Biochemist: The target is a DUF1311 domain-containing protein from Paracoccaceae, possibly just one domain of it, and the binder is a 94-residue minibinder.

Target: MRRLLLAATMASVGAAAQAQTVDFDPAVAQSCLDRGDAGACIGLAADHCMLVTPGGGSTAGMGFCLRAELDWWDAALNTAYRQMVAQARRIDASEGGTPDRPSDIEALRAMQRAWIAYRDATCSYEELQWWGGTGAHGAGLSCRLQLTAAQTLRLRAMIYHE

Starting binder: GSQEEMRRMFRELRDAKRRILKRFGGFKDPDDPAAATAMWLYLQYQKVRFAVRGISAASAAGASPASVEASVAALRPVLDKLLSLLREFEEELR

Here is the predicted structure of the unmutated complex.
Amino acid sequence: MRRLLLAATMASVGAAAQAQTVDFDPAVAQSCLDRGDAGACIGLAADHCMLVTPGGGSTAGMGFCLRAELDWWDAALNTAYRQMVAQARRIDASEGGTPDRPSDIEALRAMQRAWIAYRDATCSYEELQWWGGTGAHGAGLSCRLQLTAAQTLRLRAMIYHE
Amino acid sequence: GSQEEMRRMFRELRDAKRRILKRFGGFKDPDDPAAATAMWLYLQYQKVRFAVRGISAASAAGASPASVEASVAALRPVLDKLLSLLREFEEELR
Repeated sequence: MRRLLLAATMASVGAAAQAQTVDFDPAVAQSCLDRGDAGACIGLAADHCMLVTPGGGSTAGMGFCLRAELDWWDAALNTAYRQMVAQARRIDASEGGTPDRPSDIEALRAMQRAWIAYRDATCSYEELQWWGGTGAHGAGLSCRLQLTAAQTLRLRAMIYHE
Repeated sequence: GSQEEMRRMFRELRDAKRRILKRFGGFKDPDDPAAATAMWLYLQYQKVRFAVRGISAASAAGASPASVEASVAALRPVLDKLLSLLREFEEELR
């Protein structure tokens, strides 16, 4: 995740001729979100990428396009999480005199760690449904994309704006 | 109502998943065009499934009945298209 360098490295080791780059347009996702379509936007930029990228309809091409949208949502999740951490710290500072109130930042961190474990286990189980097949990696990527995007939207809904 | 329709959609999605995985999920050759089609059908299945789950969760959280009905109505043709494409693919493999 913070492994953006690894993602770039993996793109360079893509299949034949290292034709690893895809025609991923984040505006497809962002414009959909700006219209308020929320969860309906998830996967839309990857679908567009598969349509416009040469070879994007192959199993390898679909995988690259899914990875591109997943990386976009992962960056969005990290941004949303940092905003939530800042908010949680402000809440803890203002609630320092409230008896028996659990730490907001500790609860936030616990929630996010549990979500990471859930995502990894859930998406590993999804890959298992395709065991031995060429679609397993794509199924796992699609699962991660859906869960990462959903968590991003959930955190965004919790952020107070002033 | 919308709850009954969502239950029907979940049953249709479970059946679609089973058909995709059982008939097509074992392709070993990544260059087989049927493998790409099966993978694409599975990706569409996942998108619809997550969308129906989202509507169901919103309904449980108190979303208005009219909002839920509109969302379900918008998803029905998407699911029907997926099922149609799956049938076409199954027929092509005979």

What is the site like?

Structural biologist: It spans several target helices and loops, with nonpolar M50, M62, L66 and W130, acidic D47 and E126, and a glycine-rich stretch around T134. The binder meets it with its first two helices and their connecting loop. All structures and binding effects here are computed, so however plausible, they remain unmeasured predictions.

Biochemist: The first step makes two replacements in the binder, G25A and Q46R. Do they hurt binding?

Structural biologist: No, predicted binding is essentially unchanged, so neither is kept. In helix 2, Q46 hydrogen-bonds to target E126 and S142, while arginine makes a salt bridge with E126, keeps S142 and reaches C143 and Q146. In the loop, A25 loses glycine's faint contact with target W130 and G133, and binder I20 also leaves W130. Gains and losses may cancel.

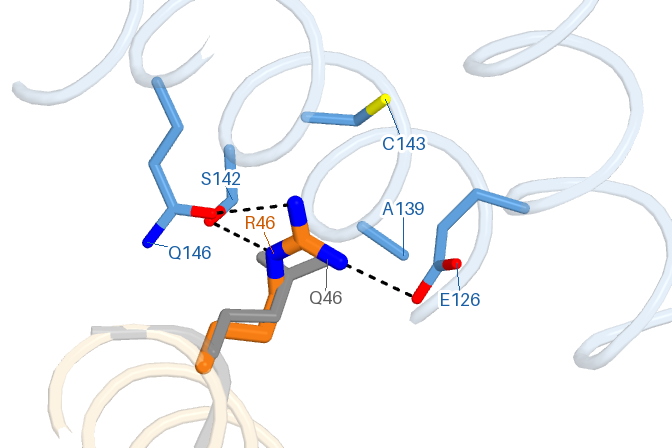
Q46R beside target E126, S142, C143 and Q146, with the old side chain gray, the new one orange and target residues blue. Throughout, dashed lines are the polar contacts of just the one model drawn; the text follows the consensus of the predictions, so the two can differ.

Biochemist: Is binding preserved, improved or reduced following L43E and R53A?

Structural biologist: Reduced, in the prediction, so the starting design stays. Binder L43 rests against target M50 and L66. Glutamate loses M50 and brings a negative charge near target D47, a likely repulsion, while binder Q46 loses its hydrogen bonds to E126 and S142. Position 53 has no steady contact either way.

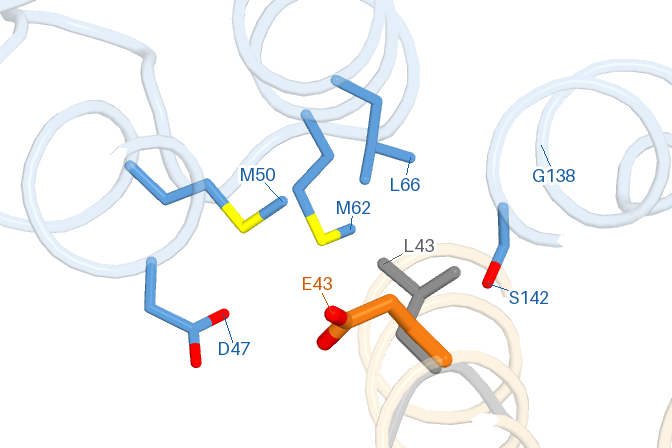
L43E among target D47, M50, M62 and L66.

Biochemist: Do F27S and S71R leave the target bound more firmly than the running best does?

Structural biologist: Yes, more firmly by prediction, and this becomes the running best. Loop position 27 keeps its backbone hydrogen bond with target T134, and position 71, in helix 3, stays off the interface. Binder M39 gains target G135, but L43 loses M50, so the contacts don't clearly explain the improvement.

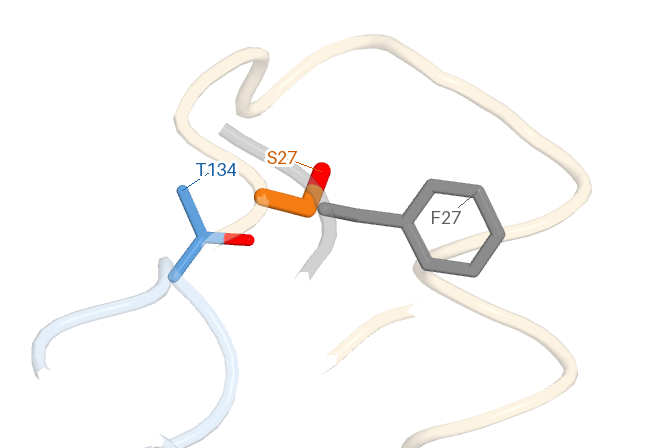
F27S next to target T134.

Biochemist: Do M39L and G54L make this a better or a worse binder?

Structural biologist: A better one, as modelled, and both carry forward. In helix 2, L39 keeps methionine's contacts with target M62, G135 and G138, trading T59 for W130. Branched, less flexible leucine may suit this largely nonpolar patch. L54 newly grazes target G39, I42 and A150, so either replacement could contribute.

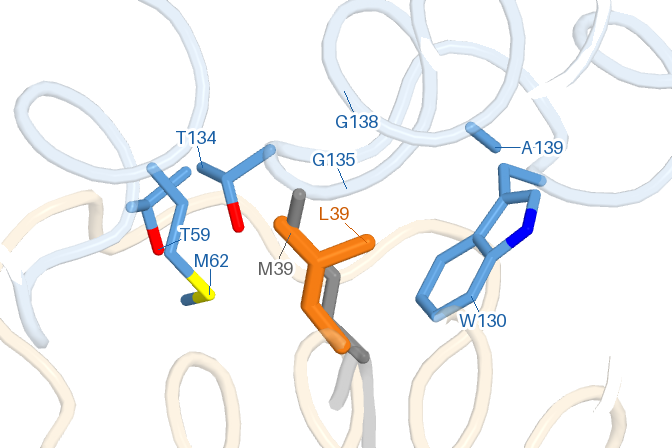
M39L among target T59, M62, W130, G135 and G138.

Biochemist: What's the binding outcome of Q44K with Q46R?

Structural biologist: A predicted improvement, giving a new running best. K44 turns a hydrogen bond with target D47 into a salt bridge. R46 does likewise with E126, lies along C143 and hydrogen-bonds to S142 and Q146. Positive charges plausibly complement these acids, although Q46R brought no net gain earlier, with a different partner and background.

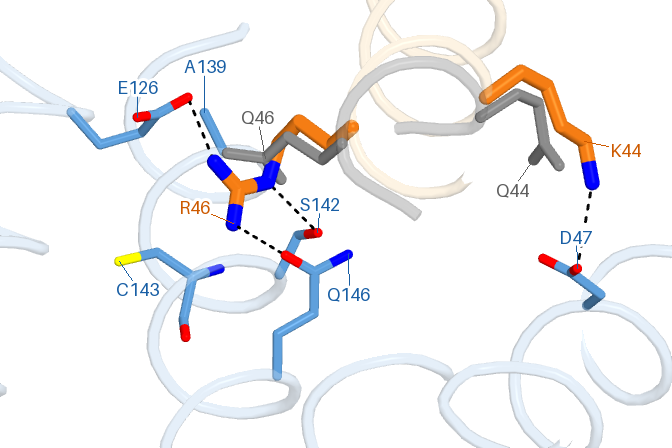
Q44K and Q46R with target D47, E126, S142, C143 and Q146.

Biochemist: Do I20V and D29E help or hurt?

Structural biologist: They hurt predicted binding and are dropped. In helix 1, the shorter V20 loses isoleucine's light touch on target W130. In the loop, E29 skims T134 just as aspartate does, but neighboring binder P30 loses T134. These modest shifts don't single out a cause.

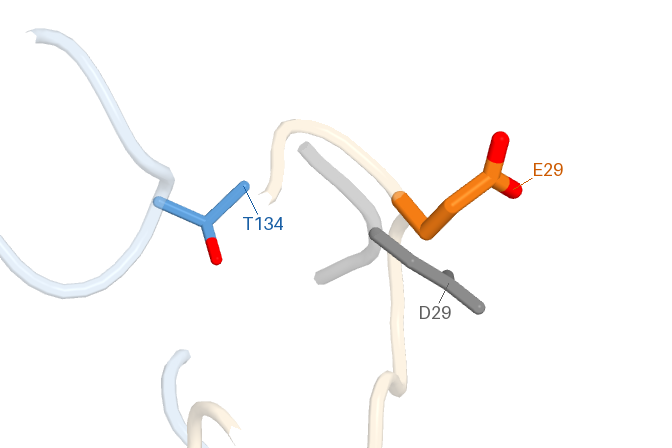
D29E near target T134.

Biochemist: Do K17T and P30N hurt binding?

Structural biologist: Yes, the predicted loss is large, so the running best stands. In helix 1, T17 gives up lysine's slight contact with target Q129. N30 still lies against T134, but binder Y42 and R46 fit less closely against E126. Proline restricts the backbone, so removing it may loosen the loop.

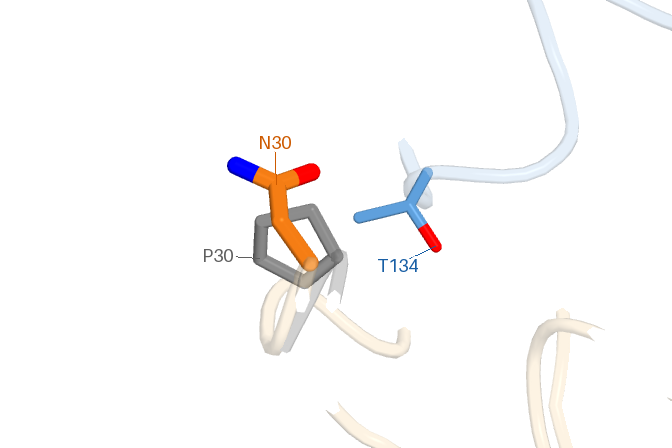
P30N beside target T134.

Biochemist: Is binding preserved, improved or reduced following A36L and L54F?

Structural biologist: Reduced, by prediction, and neither is kept. In helix 2, L36 adds target T59 to alanine's contact with S58, while F54 loses leucine's brush with target G39. Binder L39 loses T59 and G138, and G26 loses its backbone hydrogen bond with W130. Extra bulk at 36 may displace its neighbors.

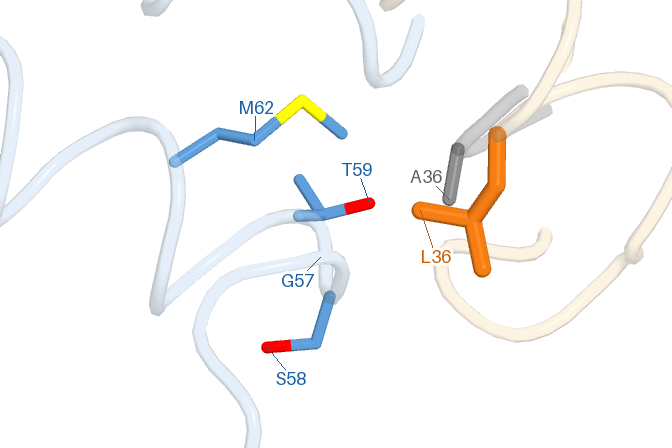
A36L near target G57, S58, T59 and M62.

Biochemist: Do F24N and P30N leave the target held more firmly than the running best does?

Structural biologist: No, far less firmly in the model, so both are discarded. In helix 1, N24 contacts target W130 more closely than phenylalanine does, and N30 swaps T134 for hydrogen bonds to T59. Yet binder G26 loses its bond with W130. Both designs with P30N fare badly, consistent with proline shaping the loop, though neither isolates it.

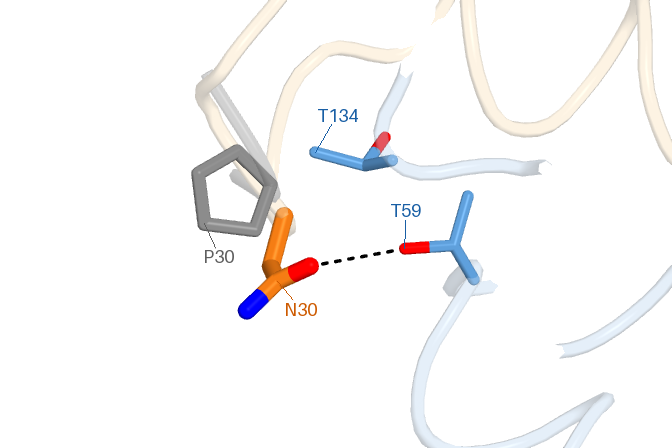
P30N with target T59 and T134.

Biochemist: Do L21E and R49Q make a better or a worse binder?

Structural biologist: A much worse one, as computed, so the running best stays. In helix 1, L21 lies against target Q129 and W130, whereas glutamate loses W130 and approaches the like-charged E126. In helix 2, Q49 loses arginine's salt bridge with E126. Both replacements make the binder more negative near that acid, which probably costs it.

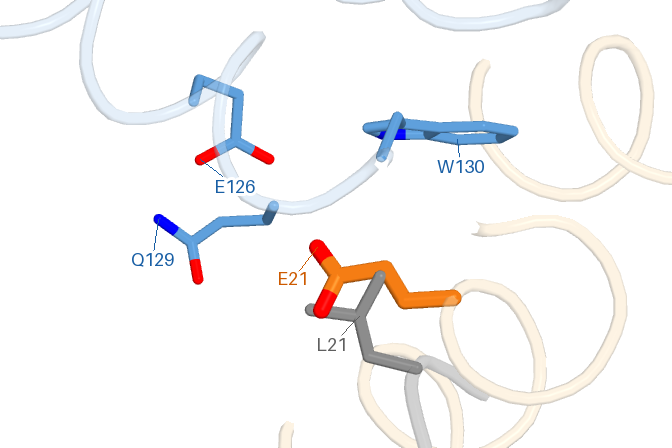
L21E near target E126, Q129 and W130.

Biochemist: What's the binding outcome of L21M and F24L?

Structural biologist: A large predicted reduction, and neither carries forward. M21 keeps target W130 but loses Q129, and L24 loses phenylalanine's faint contact with W130. Binder Y42 and R46 also loosen against E126. Both new residues are nonpolar, so shape may matter here as well as hydrophobicity.

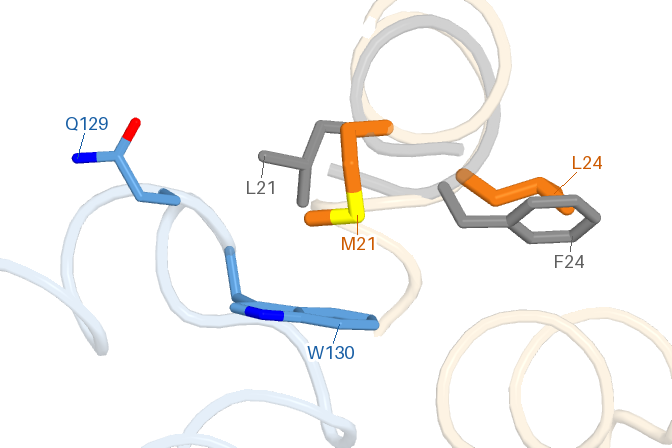
L21M and F24L beside target Q129 and W130.

Biochemist: Do K17L and L39A help or hurt?

Structural biologist: They hurt predicted binding greatly and are set aside. In the running best, L39 nestles against target T59, M62, G135 and G138. Alanine only skims that patch, probably leaving it underfilled. L17 also loses lysine's marginal contact with Q129, and binder P30 and A36 slip off T134 and S58.

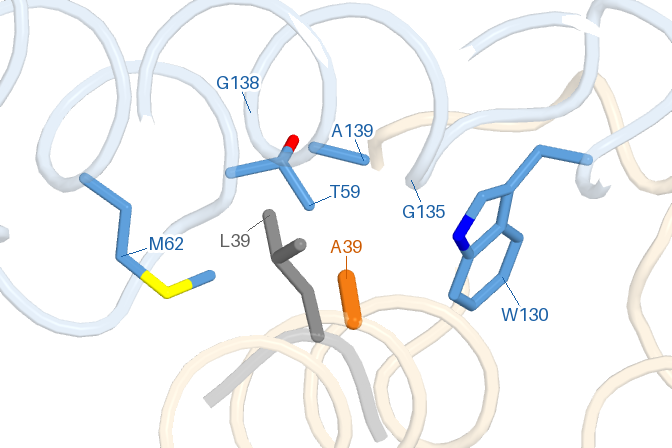
L39A among target T59, M62, W130, G135 and G138.

Biochemist: Do L43V and R46Y hurt binding?

Structural biologist: Yes, predicted binding falls, so the running best is unchanged. Shorter V43 keeps target L66 but no longer reaches M50 or M62. Y46 lies against E126, C143 and Q146 without arginine's salt bridge or hydrogen bonds. Either loss could matter.

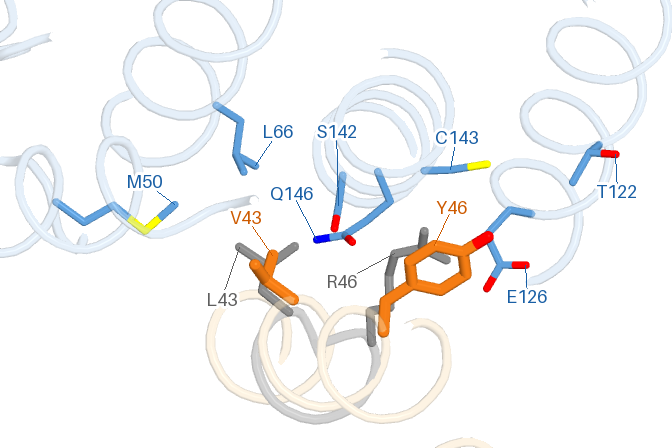
L43V and R46Y with target M50, L66, E126, S142, C143 and Q146.

Biochemist: Is binding preserved, improved or reduced following K28Q and R46L?

Structural biologist: Preserved, in the prediction, so the running best keeps its place. Loop residue 28 stays peripheral, grazing target T134 and now G132. L46 trades arginine's polar bonds for nonpolar contact with E126 and A139, and binder K44 loses its bridge to D47. Arginine therefore seems dispensable, perhaps because leucine's fit compensates.

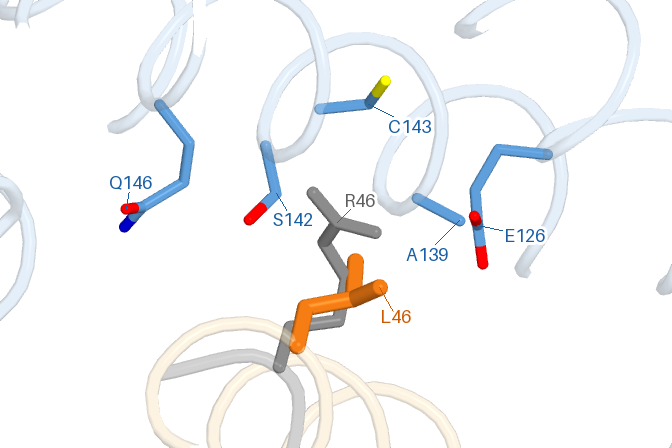
R46L among target E126, A139, S142, C143 and Q146.

Biochemist: Do G26I and R46N leave the target bound more firmly than the running best does?

Structural biologist: No, far less firmly by prediction, and both are dropped. I26 loses glycine's backbone hydrogen bond with target W130, perhaps because isoleucine cannot adopt the same loop conformation. N46 keeps only a hydrogen bond to S142, with neither arginine's reach nor leucine's nonpolar contact. Binder K44 and R49 also lose their salt bridges.

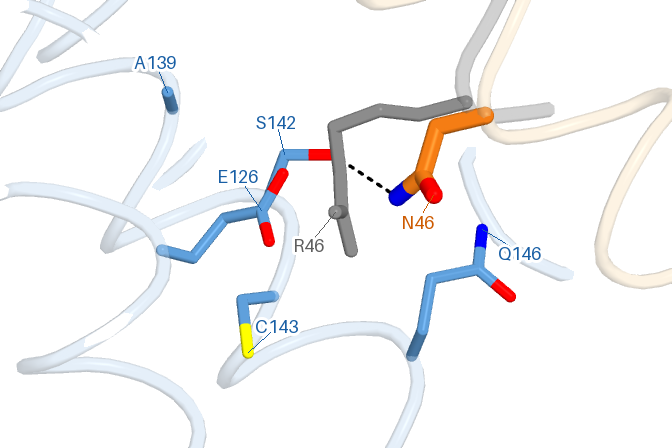
R46N near target E126, S142, C143 and Q146.

Biochemist: Which design is best overall?

Structural biologist: The one from the fifth step, carrying F27S, M39L, Q44K, Q46R, G54L and S71R. It is predicted to bind far better than the start, with a confidently modelled interface.

Final binder: GSQEEMRRMFRELRDAKRRILKRFGGSKDPDDPAAATALWLYLKYRKVRFAVRLISAASAAGASPASVEARVAALRPVLDKLLSLLREFEEELR

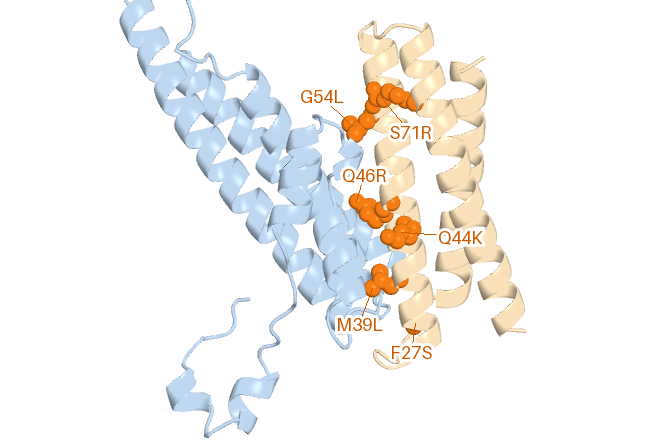
The whole final complex, target pale blue and binder pale orange, with side chains that differ from the start as orange spheres.

Biochemist: What does this target want from a binder?

Structural biologist: Replacements come in pairs, so individual preferences are inferences. The predictions favor a nonpolar core on binder helix 2, with leucines at 39 and 43 and W40 covering the patch around target M62, and F50 against I42 and Q146. Around it they favor positive charge: K44 and K47 facing target D47, and R46 and R49 facing E126, which binder Y42 also hydrogen-bonds. Leucine appears tolerable at 46.

Near target W130 and T134, they favor keeping binder L21 and F24, and a loop with G26, S27 and P30, where backbone hydrogen bonds accompany proline's rigidity. They disfavor acids at 21 or 43, smaller side chains at 39 or 43 and, more tentatively, added bulk at 26 or 36.